Interviewer: The surface our nanobody covers is a helix and the neighbouring strand of its target, a DUF59 domain-containing protein from Pseudomonadota.

The target sequence is: MAVKITIADDDVALDTGGIAVDAPLREKAIHALRNVYDPELPINIYDLGLIYGLEIDEAAAKAHITMTLTAPNCPVAEELPRQAQAAVAAATGFATTLKLTFDPPWNKNDLTLDVKLALGLL

The starting nanobody is: QVQLQESGGGLVQAGSSLRLACAATGSISSIEVMGWYRQAPGKQRGMVAIIRSDGSTDYADSVKGRFTISRDNAKNTVYLQMNSLKPEDTATYYCHAQTSSRSGLEWNGYPYWGQGTQVTVSS

Folding the sequences together gives this model.
Amino acid sequence: MAVKITIADDDVALDTGGIAVDAPLREKAIHALRNVYDPELPINIYDLGLIYGLEIDEAAAKAHITMTLTAPNCPVAEELPRQAQAAVAAATGFATTLKLTFDPPWNKNDLTLDVKLALGLL
Amino acid sequence: QVQLQESGGGLVQAGSSLRLACAATGSISSIEVMGWYRQAPGKQRGMVAIIRSDGSTDYADSVKGRFTISRDNAKNTVYLQMNSLKPEDTATYYCHAQTSSRSGLEWNGYPYWGQGTQVTVSS
């Protein structure tokens, strides 16, 4: 279990399930992704910059996620994508697909200063 | 395909408890998430509680501390123990399951829903 870190005021999550029931589906999906953590890092996968794309088509009742990992040989390469897909599927109730890609590779230098400080990357 | 059968709803007074059950049959080995959603008249369907294949759980804020989700793997059944029920908990409760399958670098999930069971809480 990793220590959870909240990085920004508008990123200060309400408790799990604390988002409004009538909030837009995109906001619900992002909230769900902010509750998924890499087991080695104290930042959720959304704020860590692992989510390259999140597309929600309400008319088709479909969601699609494009994501990466911090490294191609990461030991969580199977589990973390599964958790991300399941989080969005549960938040939306939609059929949800996810593509894992390493192009572009994840770059720690693209993180905000707050996230870099939280991870000790400065 | 996955089939979901709910049971346990009813009419109760505020402060009472109920236990919902949802049994899954069919292609159940690929289920990664099971749980409960609810919809009251004039409201959107919303998540109440979920349990993932690794045993982790999530709850809506409005039910934390009062509701508990659990799973009996031998019966492929999830339960929702609802304590200290309030009139605001009145809704149709739907069992939900989400499958997950992987093909290379792609993961695909498909949602399944029960027919719903009514829970009515009188003051």

How do they meet?

Designer: Mostly through the binder's CDR3 loop, which pairs with the strand and reaches across to the helix. All structures and binding outcomes here are computed predictions, not assay measurements.

Interviewer: Does the first binder mutation, G109F, weaken binding?

Designer: Yes, it is predicted to, severely. Gly109 in CDR3 shares a backbone hydrogen bond with target Thr96. With phenylalanine there is no reliable docking, perhaps because the ring crowds the paired backbones.

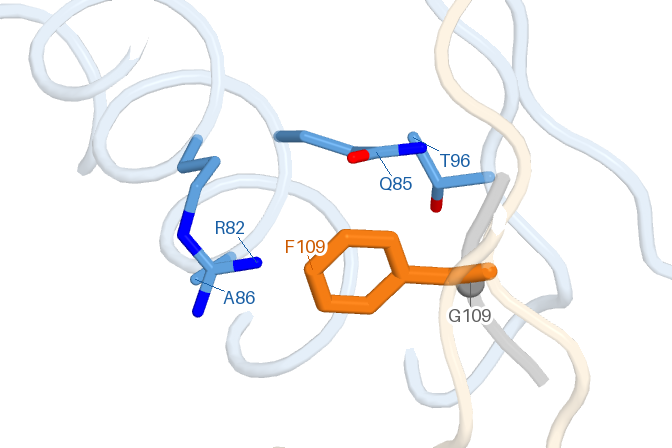
G109F near target Arg82, Gln85, Ala86 and Thr96, with the old side chain gray, the new orange and the target blue. Here and below, any dashes link polar atoms that lie close in one sampled model; the text counts only contacts that most of the models share.

Interviewer: Does Y59Q favour or disfavour binding?

Designer: Neither, by prediction, so the starting design remains the current lead. Tyr59 in CDR2 only grazes target Gly17, and glutamine finds no lasting contact.

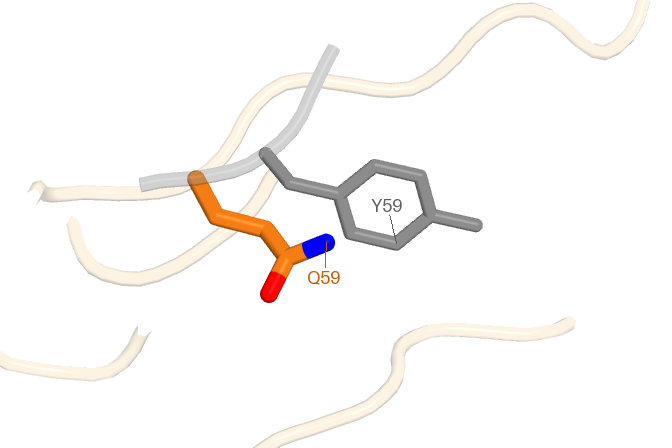
Y59Q, with no target residue close enough to draw.

Interviewer: Is G109K tolerated without loss of affinity?

Designer: No, predicted affinity falls sharply, and the binder's placement becomes uncertain. Even flexible lysine may be too large where glycine meets target Thr96.

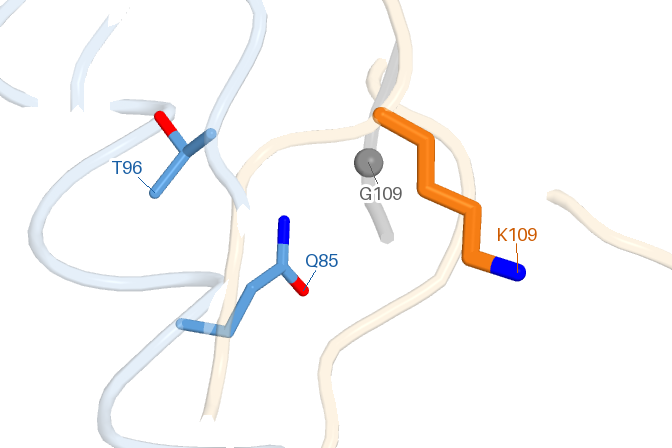
G109K overlaid on the earlier pose, near target Gln85 and Thr96.

Interviewer: Do T99P and G109A together weaken binding?

Designer: Yes, greatly in the model, leaving no dependable pose. Thr99 in CDR3 only brushes target Gln85, but proline could distort the loop, or alanine could crowd target Thr96. This round cannot separate them.

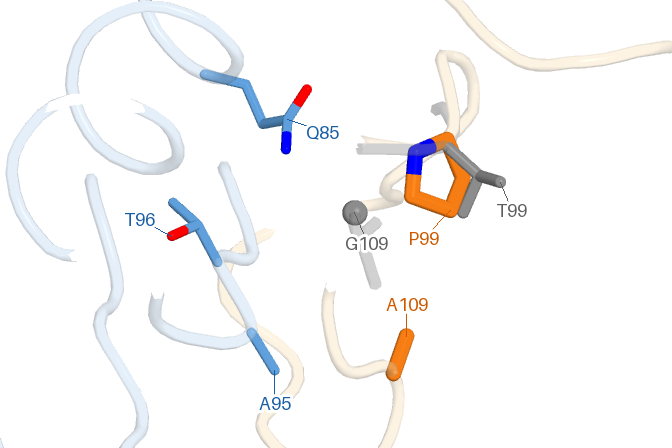
T99P and G109A overlaid on the earlier pose, near target Gln85, Ala95 and Thr96.

Interviewer: Does W107Y with Y110I help or hinder binding?

Designer: It helps predicted binding, and both CDR3 mutations enter the current lead. Trp107 lies against target Glu78, Pro81, Arg82, Gln85, Leu98 and Leu100. The smaller tyrosine keeps the packing against Pro81 and Leu98 and the backbone bond to Leu98, and adds a hydrogen bond to target Ala77's backbone.

Binder Tyr110 skims target Ala95, whereas isoleucine has no steady partner. Elsewhere, binder Gln98 gains a bond to target Thr96's backbone, and binder Pro111 loses target Phe94. Neither mutation can be credited alone.

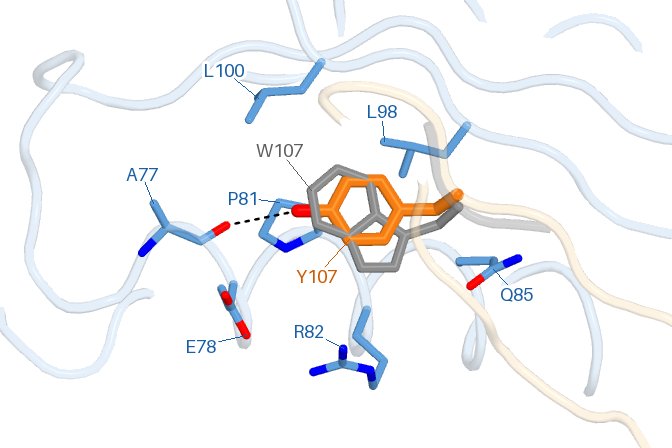
W107Y among target Ala77, Pro81, Arg82 and Leu98.

Interviewer: Does affinity survive R102N?

Designer: No, the computed loss is large and the docking unreliable. Arg102 in CDR3 rests against target Glu78 and forms a salt bridge with it, which neutral asparagine cannot replace.

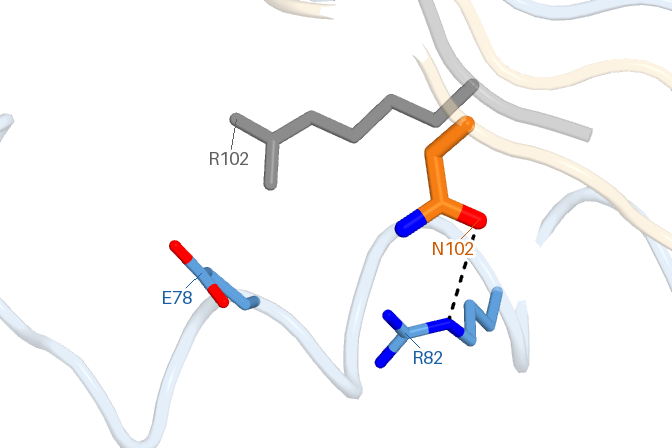
R102N beside target Glu78 and Arg82.

Interviewer: Does E106Y weaken binding?

Designer: Yes, predicted binding is far weaker, with no convincing pose. Glu106 in CDR3 hardly touches target Leu98, so its contacts don't explain this.

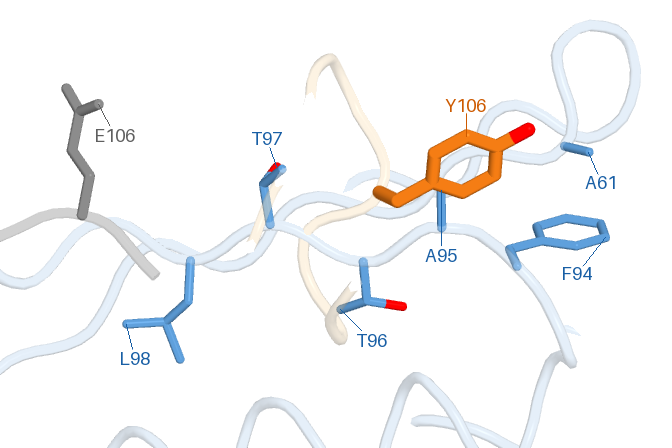
E106Y overlaid on the earlier pose, near target Thr96, Thr97 and Leu98.

Interviewer: Is I50L favourable or unfavourable?

Designer: Unfavourable, in the model. Both side chains at this CDR2 position touch target Ala90, but the different branching may shift the fit. Binder Pro111 regains target Phe94, while binder Val33 loses target Ala86 and binder Gln98 loses its bond to target Thr96.

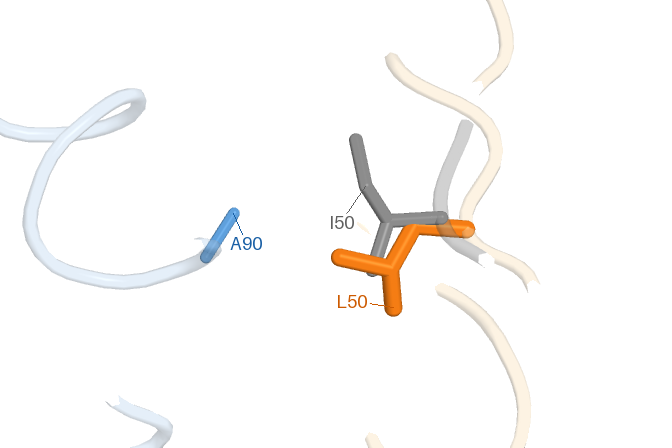
I50L beside target Ala90.

Interviewer: Is P111D tolerated?

Designer: No, expected affinity drops steeply, and no clear pose emerges. Pro111 in CDR3 sits against target Ala95, a nonpolar contact that probably suits charged aspartate poorly.

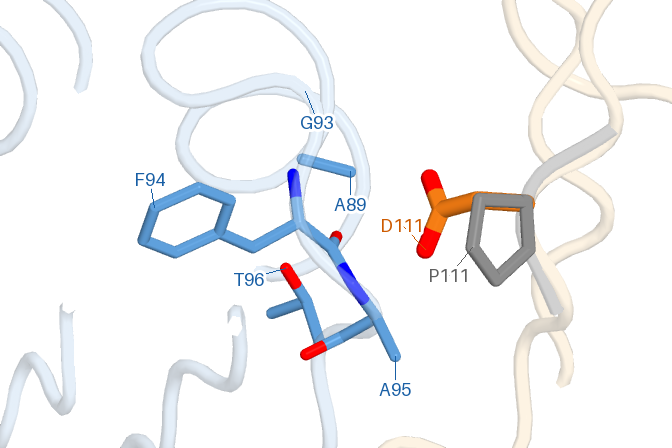
P111D overlaid on the earlier pose, near target Gly93, Phe94 and Ala95.

Interviewer: Is binding weaker with S100D?

Designer: Yes, much weaker by prediction. Ser100 in CDR3 hydrogen-bonds to target Gln85. Aspartate leaves the docking uncertain, possibly because it is larger, charged and lacks serine's donor hydroxyl.

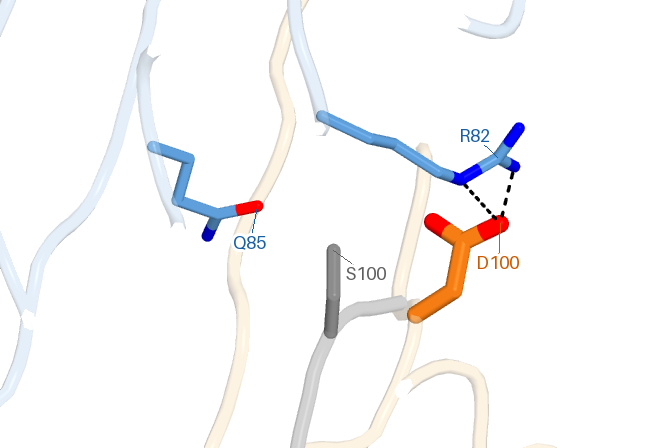
S100D beside target Arg82 and Gln85.

Interviewer: Does Y107E favour or disfavour binding?

Designer: It strongly disfavours modelled binding, with no trustworthy pose. Tyrosine bonds to target Ala77 and covers target Pro81 and Leu98, a nonpolar patch where glutamate is probably a poor substitute for a ring.

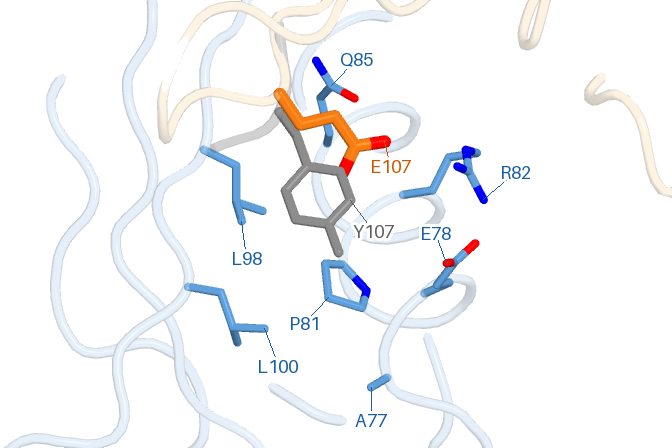
Y107E overlaid on the earlier pose, near target Ala77, Pro81 and Leu98.

Interviewer: Is Q98D tolerated without loss of affinity?

Designer: No, much predicted affinity is lost. Gln98 in CDR3 hydrogen-bonds to the backbone of target Phe94 and Thr96. Aspartate still touches target Ala89 but bonds to target Gln85 instead, and binder Arg102 loses its packing against target Glu78. The strand seems to need glutamine's longer reach and amide group.

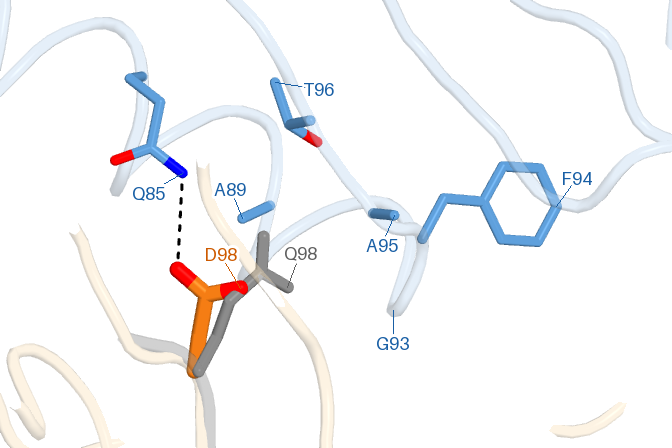
Q98D among target Gln85, Ala89, Phe94 and Thr96.

Interviewer: Does G109H weaken binding?

Designer: Yes, heavily in the prediction, and the binder cannot be placed reliably. Histidine fares like phenylalanine and lysine, suggesting that pairing with target Thr96 leaves little room for a side chain.

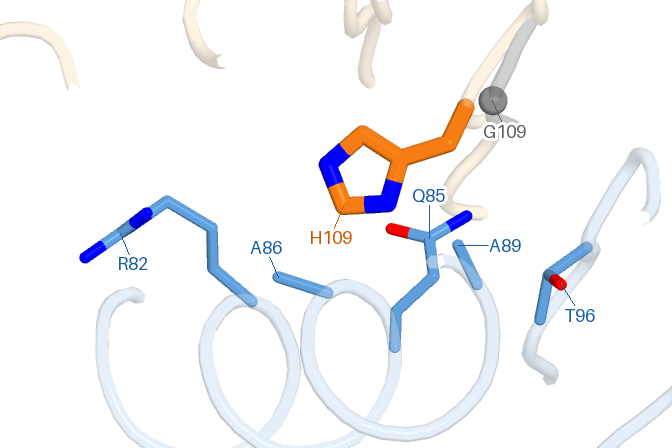
G109H near target Gln85, Ala89 and Thr96.

Interviewer: Do V33L and E106W together help or hinder?

Designer: They greatly hinder predicted binding, leaving the pose unresolved. Val33 in CDR1 contacts target Ala86 and Ala90, while binder Glu106 just grazes target Leu98. Either larger replacement could be responsible.

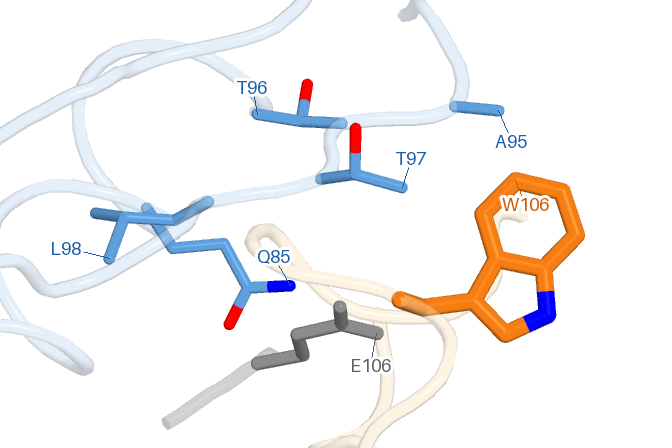
E106W overlaid on the earlier pose, near target Thr96, Thr97 and Leu98.

Interviewer: Is R52F tolerated?

Designer: Yes, and predicted affinity even improves, so it joins the current lead. Arg52 in CDR2 scarcely reaches target Ala87, whereas phenylalanine lies across target Ala86, Ala87 and Ala90. Their methyl groups probably suit a nonpolar ring better than a charge. Binder Tyr37 also gains a bond to target Gly93's backbone, though binder Val33 loses target Ala86.

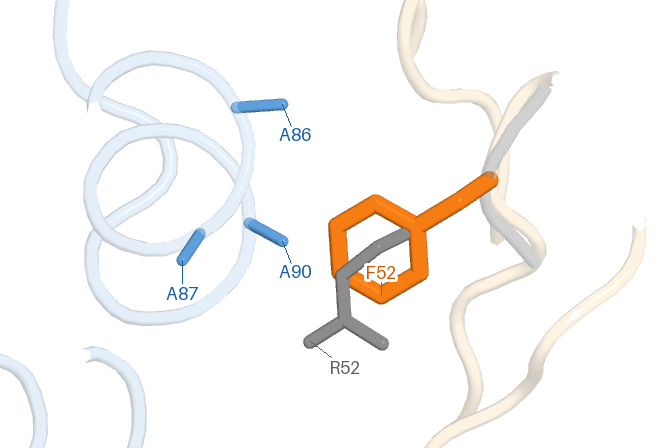
R52F beside target Ala86, Ala87 and Ala90.

Interviewer: Does V33F weaken binding?

Designer: No, it strengthens modelled binding and is carried forward. Valine touches target Ala90, and phenylalanine extends to target Ala89 as well. That coverage apparently outweighs losing binder Tyr37's bond and binder His96's packing at target Gly93, and binder Gln98's packing at target Ala89.

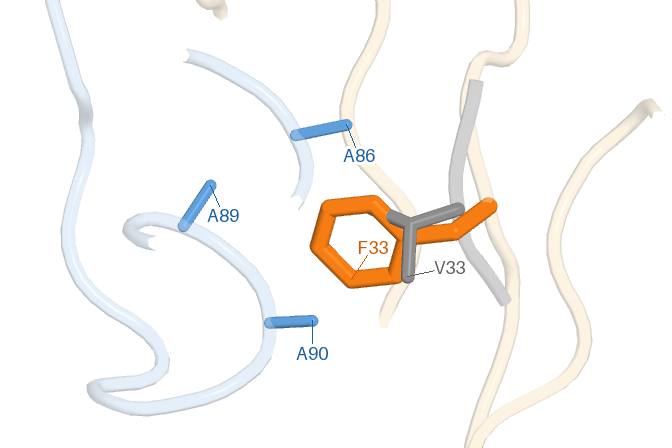
V33F beside target Ala86, Ala89 and Ala90.

Interviewer: Does Q98I favour or disfavour binding?

Designer: It disfavours predicted binding by a wide margin. Isoleucine touches target Ala89 but cannot make glutamine's hydrogen bond to target Phe94, and binder Tyr107 loses target Arg82. As with aspartate, a different contact seems not to replace that bond.

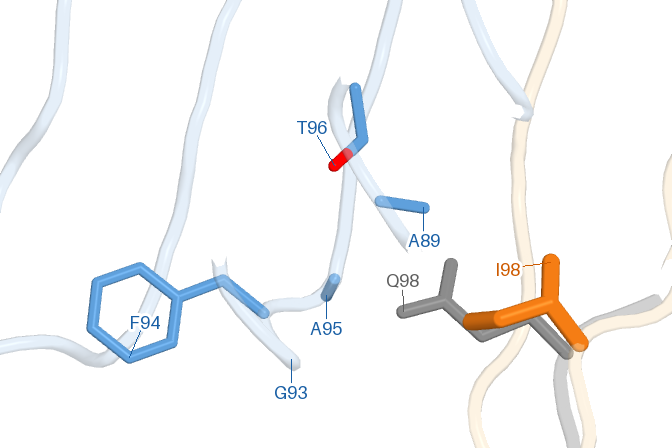
Q98I near target Ala89, Phe94 and Thr96.

Interviewer: Is affinity preserved with H96V and Y107N?

Designer: No, computed affinity falls steeply, without a credible pose. His96 in CDR3 now only brushes target Gly93, while binder Tyr107 rests on target Pro81, Arg82 and Leu98. Losing that ring is a plausible cause, but neither mutation is isolated.

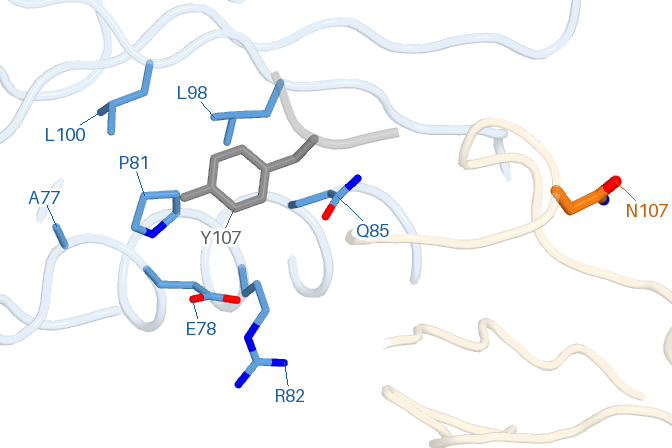
Y107N overlaid on the earlier pose, near target Pro81, Arg82 and Leu98.

Interviewer: Which design is best overall?

Designer: The one carrying V33F, R52F, W107Y and Y110I. Its predicted binding is far better than the starting design's, and its interface is modelled with confidence.

Its sequence is: QVQLQESGGGLVQAGSSLRLACAATGSISSIEFMGWYRQAPGKQRGMVAIIFSDGSTDYADSVKGRFTISRDNAKNTVYLQMNSLKPEDTATYYCHAQTSSRSGLEYNGIPYWGQGTQVTVSS

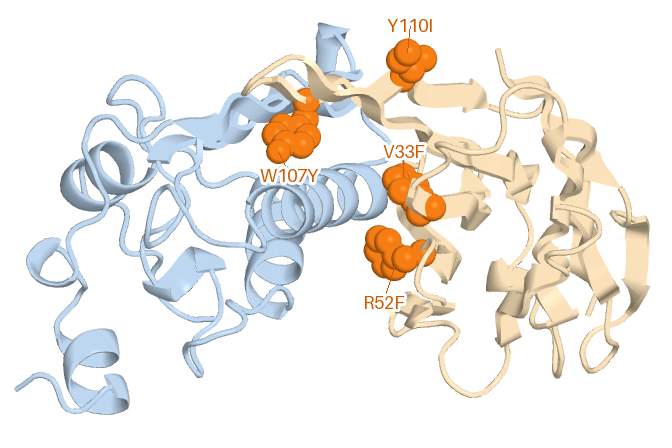
The final complex, with the target pale blue, the binder pale orange and the mutated side chains as orange spheres.

Interviewer: What does this target want from a binder?

Designer: Along the strand, the predictions favour backbone pairing of binder Leu105, Tyr107 and Gly109 with target Leu100, Leu98 and Thr96, keeping glycine at 109 and an aromatic ring at 107. On the helix, they favour phenylalanines at binder positions 33 and 52 and isoleucine at 50, together covering target Ala86, Ala89 and Ala90.

They also favour specific polar partners: binder Gln98 for target Phe94's backbone, binder Ser100 for target Gln85, and binder Arg102 for target Glu78. Binder Pro111 is worth keeping against target Ala95, as is binder Glu106, which forms a salt bridge with target Lys99 in the final model.

The predictions argue against bulk at binder position 109, acidic side chains at 98, 100, 107 or 111, and trading away the hydrogen bond at 98 or the salt bridge at 102.